# Designing a nanobody against PqqD

The target is coenzyme PQQ synthesis protein D (PqqD) from Cyanobacteriota: MSLTTTISTNTTVVATPEQVSSDLAGESVILNLKTGMYFGLNEVGASIWNLLQQPRSVKDICDQILDQYEVESDQCEQDVLRLLNELVESDLIEIKDVATA

The starting nanobody is: QVQLQESGGGLVQAGGSLRLSCAASGNTSDIRVWGWYRQAPGKEREFVAGIFGKVLIFYADSVKGRFTISRDNAKNTVYLQMNSLKPEDTAVYYCAVGFSKGRRVSPDEFYWGQGTQVTVSS

Here is the predicted structure of the unmutated complex.
Amino acid sequence: MSLTTTISTNTTVVATPEQVSSDLAGESVILNLKTGMYFGLNEVGASIWNLLQQPRSVKDICDQILDQYEVESDQCEQDVLRLLNELVESDLIEIKDVATA
Amino acid sequence: QVQLQESGGGLVQAGGSLRLSCAASGNTSDIRVWGWYRQAPGKEREFVAGIFGKVLIFYADSVKGRFTISRDNAKNTVYLQMNSLKPEDTAVYYCAVGFSKGRRVSPDEFYWGQGTQVTVSS
């Protein structure tokens, strides 16, 4: 049985320290140094990844992406959550303590 | 449908150098990532160096500045130049290649060579 932590809008996430990333010719890639796995990012994904170099709530990430890109609010949240779940599954971000709202 | 053959391993004194080669044959046209990994006795396999796509090169912190990965596309061969070798570099070194159609390229789906032993003595 595989348990994946569910990320909500109140969740705070941050990039793990054991990774490196590089950006060349419009392509961004993260390498997980512990597992050797490569994770590719598109332009919006790279923007999200840059925000994650410091602890960020999902809500803060969504607000900043909506401020920078012409996307609908519902679709933005879904895409952000999907990416963050993939990053957790790839051991590229970690969940910080969540304050009770 | 790709086969990898490593060579160049051996016994060397600390401070010395070795150059590993990994020749690929078979269906090589869609290789997305080339990598070198190593495994010391009783330890898990760890990443050493890799090339993603055409130009993105990565190194583990423990080898940065001492090892250089390079590729000869005409020979379908990747190299690992290992300088200033230390006893802790002793391991079986594996070449690996990955083909990817998705966002993630994971070592679980790589094709692996048989490994070549590197032993660094004091």
């Amino acid at each position: 049985m595989s348990l994946t932590t569910t990320i909500s809008t109140n969740t705070t996430v941050v990039a793990t320290p054991e990774q490196v990333s590089s950006d060349l010719a419009g392509e961004s890639v993260i390498l997980n140094l512990k597992t050797g796995m490569y994770f590719g990012l598109n332009e919006v994904g790279a923007s999200i990844w840059n925000l994650l170099q410091q602890p960020r709530s999902v809500k803060d990430i969504c607000d900043q992406i909506l401020d920078q890109y012409e996307v609908e609010s519902d679709q933005c949240e879904q895409d952000v959550l999907r990416l963050l779940n993939e990053l957790v599954e790839s051991d590229l971000i970690e969940i910080k303590d969540v304050a009770t709202a | 449908q790709v086969q990898l053959q490593e060579s160049g391993g051996g016994l060397v004194q600390a401070g010395g150098s070795l150059r590993l080669s990994c020749a690929a044959s078979g269906n090589t046209s869609d290789i997305r990532v080339w990598g070198w990994y190593r495994q010391a006795p009783g330890k898990e396999r760890e990443f050493v160096a890799g090339i993603f796509g055409k130009v993105l090169i990565f190194y583990a912190d423990s080898v940065k500045g001492r090892f250089t990965i390079s590729r000869d596309n005409a020979k379908n061969t990747v190299y690992l130049q290992m300088n200033s070798l230390k006893p802790e570099d002793t391991a079986v070194y594996y070449c690996a290649v990955g083909f990817s159609k998705g966002r993630r390229v994971s070592p679980d789906e790589f094709y692996w060579g048989q490994g070549t032993q590197v032993t660094v003595s004091s």

The site comprises PqqD strand residues within V20–L31 and G36–L41, loop residues L33 and T35, and a helical patch including E86, E89 and S90. Initially, the nanobody's CDR2 lies against the first stretch, while CDR3 runs along the second and reaches the helix.

All structures and binding outcomes here are computed predictions, not measurements. Numbering is sequential along each chain, without an antibody scheme. Mutations are always in the nanobody, and each design is compared with the baseline, the best design so far.

## 1. Changes across the three CDRs

R32→K/V33→F/L56→W/V105→Y makes predicted binding far weaker. In the baseline, R32 forms a salt bridge with target E27, V33 and V105 meet target Y38, and L56 rests on target S22, L24 and V29. The variant has no reliable pose. Three new aromatic rings may crowd the interface, but no single mutation can be blamed.

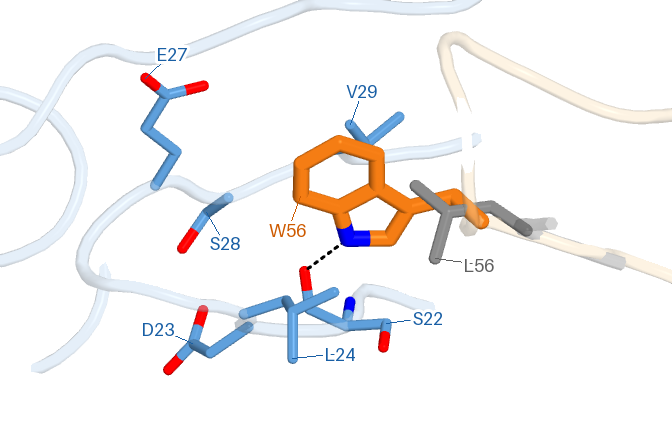
L56→W near target S22, L24 and V29, with the old side chain gray, the new one orange and target residues blue. The close-ups each come from a single predicted structure, whose polar contacts are dashed; the description keeps to bonds found in a majority of the models.

## 2. Position 58 in CDR2

With F58→Y, the design is far inferior by the score. F58 sits against target V20, S22, V29, L31 and Y38, a largely nonpolar patch. Tyrosine adds only a hydroxyl, yet the complex can no longer be modeled confidently. The patch probably lacks room or a hydrogen-bond partner for that group.

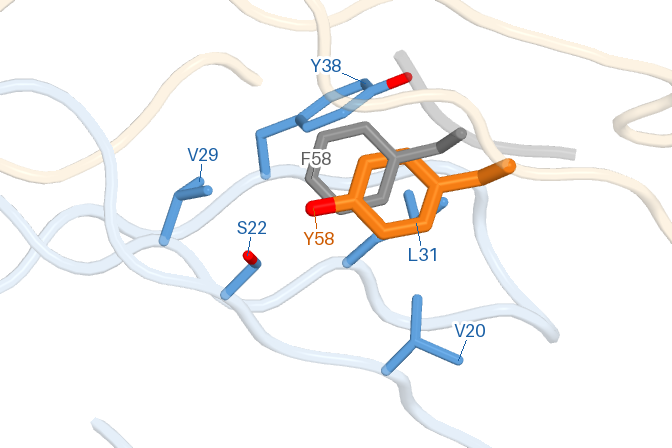
F58→Y with target V20, S22, V29, L31 and Y38.

## 3. Changes in CDR2 and CDR3

Predicted binding is much weaker for F52→L/V55→I/R103→D/P107→H. Baseline F52 covers target V29 and Y38, V55 touches L24, and P107 lies on G36 and M37. R103 pairs with target E86, so aspartate would replace attraction with repulsion. That is a plausible cause, though four changes and an uncertain pose leave it unproven.

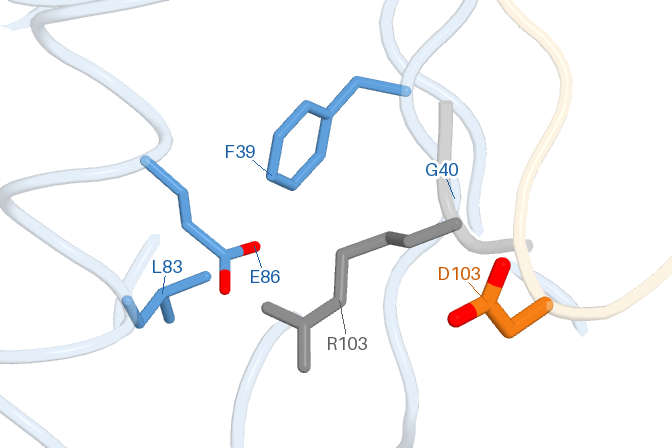
R103→D, overlaid on the baseline pose, with target F39, G40 and E86.

## 4. Position 50 in CDR2

G50→M leaves predicted binding far weaker. Glycine only grazes target Y38, and no dependable pose emerges with methionine. The apparent gap may be space that the target's ring or neighboring nanobody side chains need.

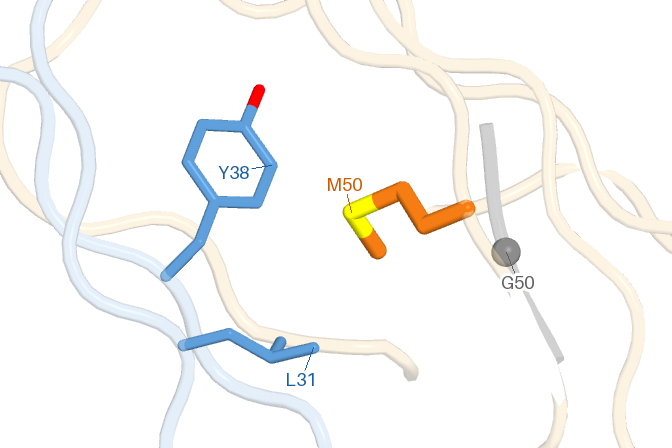
G50→M with target L31 and Y38.

## 5. Positions 33, 50, 104 and 107

V33→R/G50→N/R104→N/P107→F is greatly inferior by the score, with no settled pose. Asparagine cannot reproduce R104's salt bridge to target E89 and offers less surface to M37 and F39. The other mutations add bulk beside target Y38 and G36. Any of these could contribute.

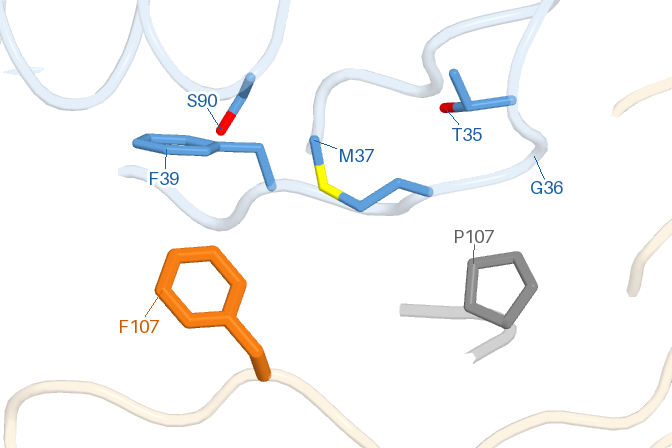
P107→F, overlaid on the baseline pose, with target T35, G36 and M37.

## 6. Position 58 revisited

F58→L gives stronger predicted binding and becomes the baseline. Leucine keeps target V20, S22, V29 and Y38, trading L31 for S21. Elsewhere, nanobody Y37 gains a hydrogen bond to target Y38, F52 reaches G40 and L56 reaches D23. The salt bridge to target E27 disappears, as do R103's packing on G40 and P107's on M37.

Taken with the tyrosine result, this suggests that a smaller, nonpolar side chain lets CDR2 settle more comfortably.

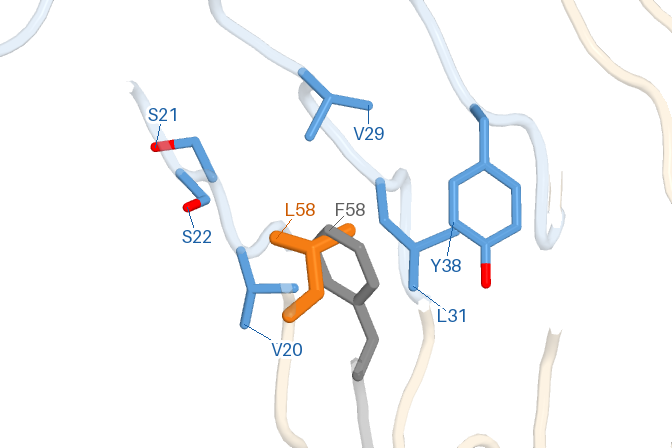
F58→L with target V20, S21, S22, V29, L31 and Y38.

## 7. Position 56 in CDR2

Predicted binding is weaker after L56→M. Leucine contacts target D23, L24, S28 and V29, whereas methionine shifts to E27, S28 and V29. Losing the nonpolar L24 contact may explain the cost in this setting.

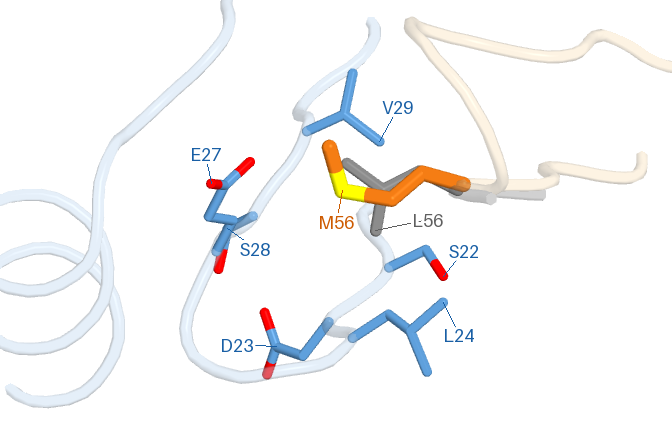
L56→M with target D23, L24, E27, S28 and V29.

## 8. Positions 52, 57, 103 and 105

F52→Y/I57→V/R103→G/V105→L proves far inferior by the score. Baseline F52 lies on target V29, Y38 and G40, while I57, R103 and V105 make backbone hydrogen bonds with S22, G40 and Y38, respectively. Glycine removes the side chain that meets target F39 and E86 and may loosen CDR3. With the pose uncertain, this remains conjecture.

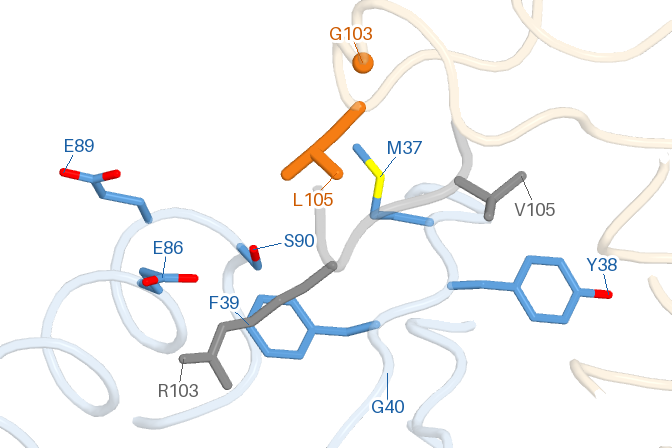
R103→G/V105→L, overlaid on the baseline pose, with target Y38, F39, G40 and E86.

## 9. Positions 50, 52, 56 and 105

For G50→M/F52→L/L56→F/V105→M, predicted binding is much weaker and no convincing complex forms. The mutations remove a ring from target V29 and Y38, add one near L24, and lengthen two residues beside Y38. G50→M was already damaging alone, so little can be concluded about its companions.

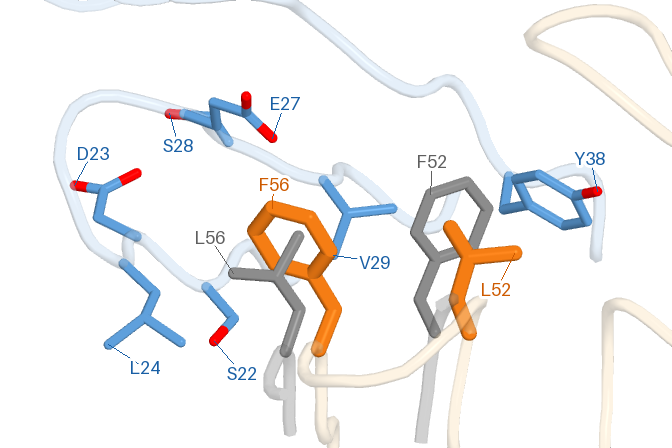
L56→F/F52→L with target L24, V29 and Y38.

## 10. Positions 52, 57, 106 and 107

F52→V/I57→V/S106→G/P107→S also makes predicted binding far weaker, without a trustworthy pose. Every side chain shrinks. Valine would cover less of target V29 and Y38 than F52 does. Replacing S106 and P107, which rest on target M37 and G36, may also leave CDR3 too flexible.

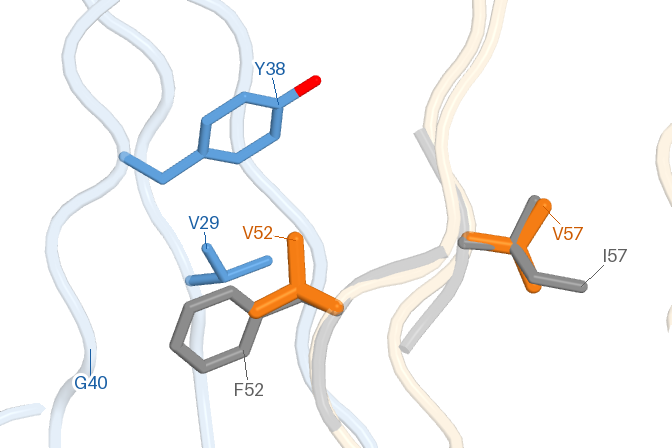
F52→V/I57→V, overlaid on the baseline pose, with target V29, Y38 and G40.

## 11. Four changes within CDR2

F52→Y/V55→G/L56→M/I57→T is superior by the score and is carried forward as the baseline. M56 now spans target S22, D23, L24, E27, S28 and V29, while G55 largely withdraws from L24. Y52 keeps V29 and Y38 but loses G40, and T57 preserves the backbone hydrogen bond to S22. Nanobody V105 gains packing on target Y38 as Y37 loses its hydrogen bond there.

Methionine was unfavorable alone, so context matters. Glycine may give it room to spread, but no design isolates that effect.

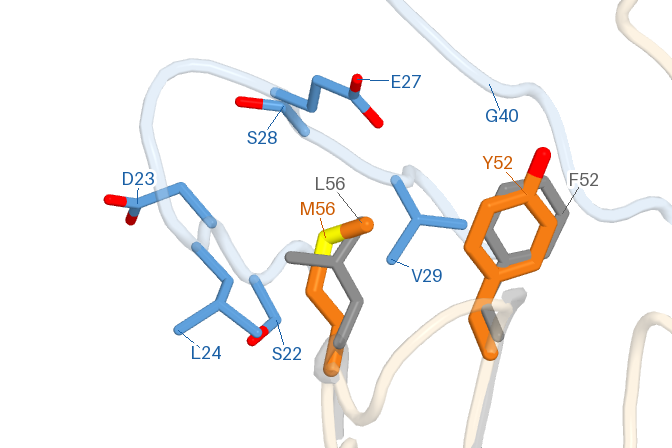
L56→M/F52→Y with target S22, D23, L24, E27, S28, V29 and G40.

## 12. Positions 52, 55, 59 and 110

Predicted binding becomes far weaker with Y52→A/G55→N/Y59→D/F110→W, and the pose is unresolved. Baseline Y52 and F110 both contact target Y38, so removing one ring and enlarging the other could disrupt its surroundings. G55 and Y59 only skim target L24 and V20, although changing them might affect the nanobody's shape.

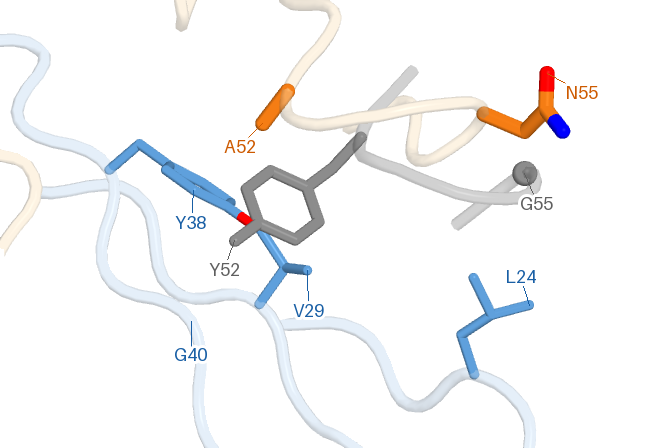
Y52→A/G55→N with target L24, V29, Y38 and G40.

## 13. Positions 55, 98, 100 and 108

G55→V/G98→S/S100→V/D108→E is markedly inferior by the score. Valine restores packing on target L24, but neighboring M56 loses S22. The three CDR3 positions make no persistent target contact before or after. These small contact changes do not explain so large a drop.

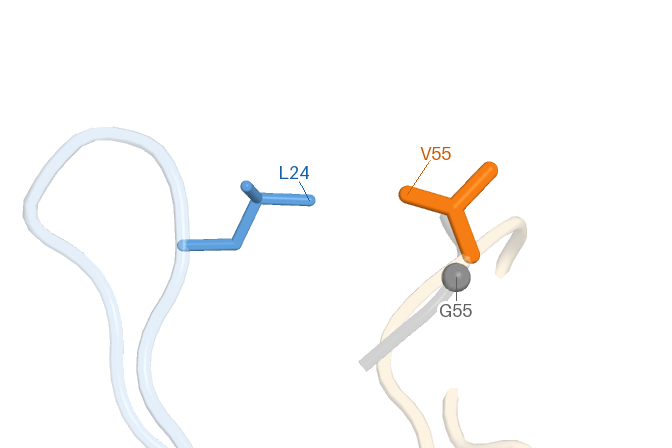
G55→V with target L24.

## 14. Positions 55, 57, 59 and 106

G55→S/T57→A/Y59→R/S106→A yields weaker predicted binding. Positions 55 and 59 still brush target L24 and V20, A57 keeps the backbone bond to S22, and A106 stays on M37. The contacts leave the decline unexplained.

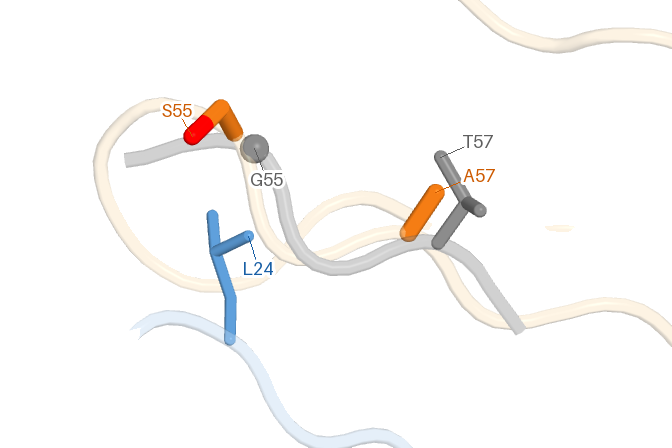
T57→A/G55→S with target L24.

## 15. Position 110 in CDR3

With F110→A, predicted binding is weaker. Phenylalanine lies against target Y38, which alanine fails to reach. Nanobody V105 also loses its packing on Y38, and R104 its hydrogen bond to target S90. The ring therefore seems both to contact the target and to brace CDR3.

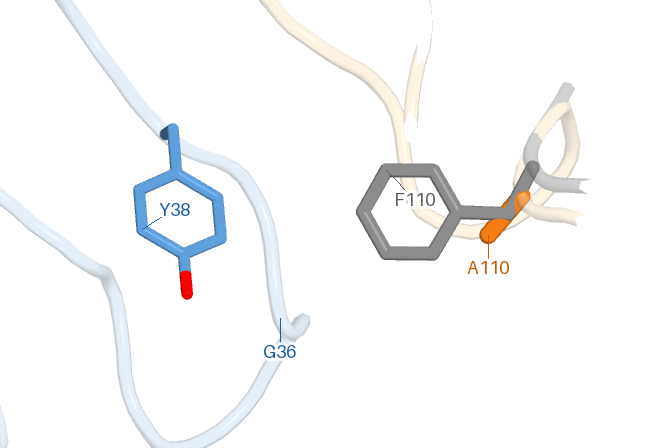
F110→A with target G36 and Y38.

## 16. Position 30 in CDR1

D30→S leaves predicted binding essentially unchanged, and the baseline stays. Neither side chain has a lasting target contact, which probably explains why removing the charge matters little.

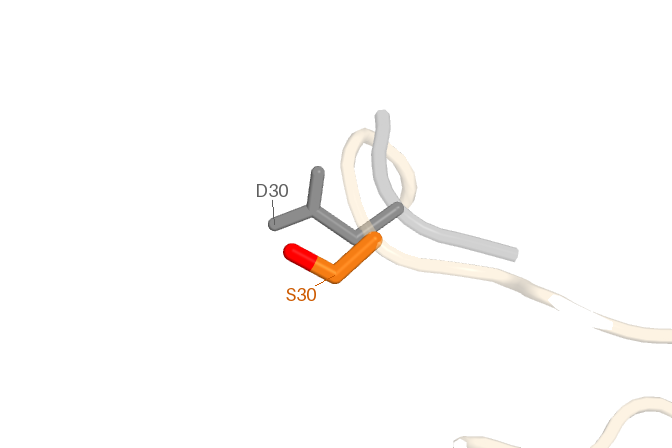
D30→S, with no target residue close enough to draw.

## 17. Position 28 in CDR1

T28→I is about equal by the score and is not kept. Neither threonine nor isoleucine engages the target steadily, so the added nonpolar surface apparently finds no partner.

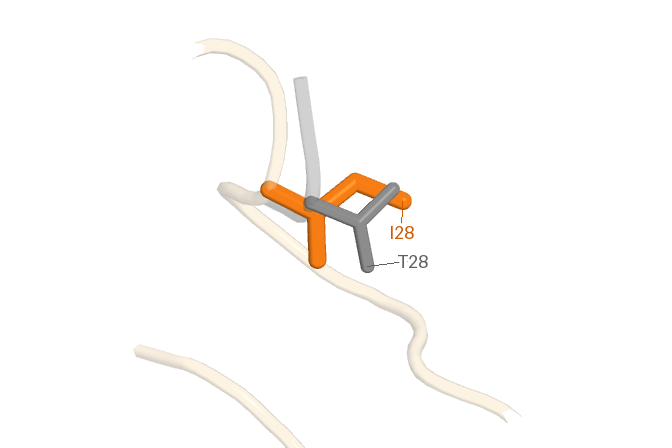
T28→I, with no target residue near enough to show.

## The resulting nanobody

Design 11 is the best overall, carrying F52→Y/V55→G/L56→M/I57→T/F58→L: QVQLQESGGGLVQAGGSLRLSCAASGNTSDIRVWGWYRQAPGKEREFVAGIYGKGMTLYADSVKGRFTISRDNAKNTVYLQMNSLKPEDTAVYYCAVGFSKGRRVSPDEFYWGQGTQVTVSS

Its predicted binding is far stronger than that of the starting nanobody, and its modeled interface is moderately confident.

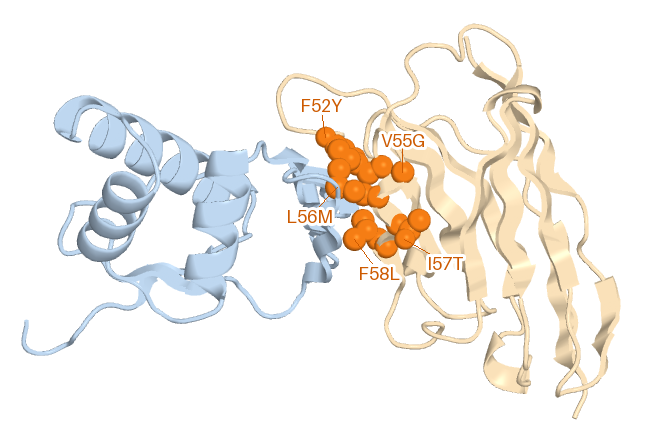
The final complex, with the target pale blue, the nanobody pale orange and side chains differing from the start as orange spheres.

## What PqqD wants from a binder

The predictions favor close, mostly nonpolar packing around target V29 and Y38. Nanobody position 58 does best with leucine among the residues tried. An aromatic residue at 52, together with V33, V105 and F110, surrounds target Y38, while framework F47 covers L31 and L33. Flexible M56 spreads along the target's S22–V29 stretch, but is favored only alongside the other CDR2 mutations, including glycine at 55.

Backbone hydrogen bonds from nanobody positions 57, 103 and 105 hold target S22, G40 and Y38. Long, positive side chains at 103 and 104 complement target E86 and E89 while lying on F39, although neither arginine was mutated alone.

The clearest things to avoid are tyrosine at 58, methionine in place of G50, and removal of the ring at 110. The mutations tried at CDR1 positions 28 and 30 offer no predicted gain.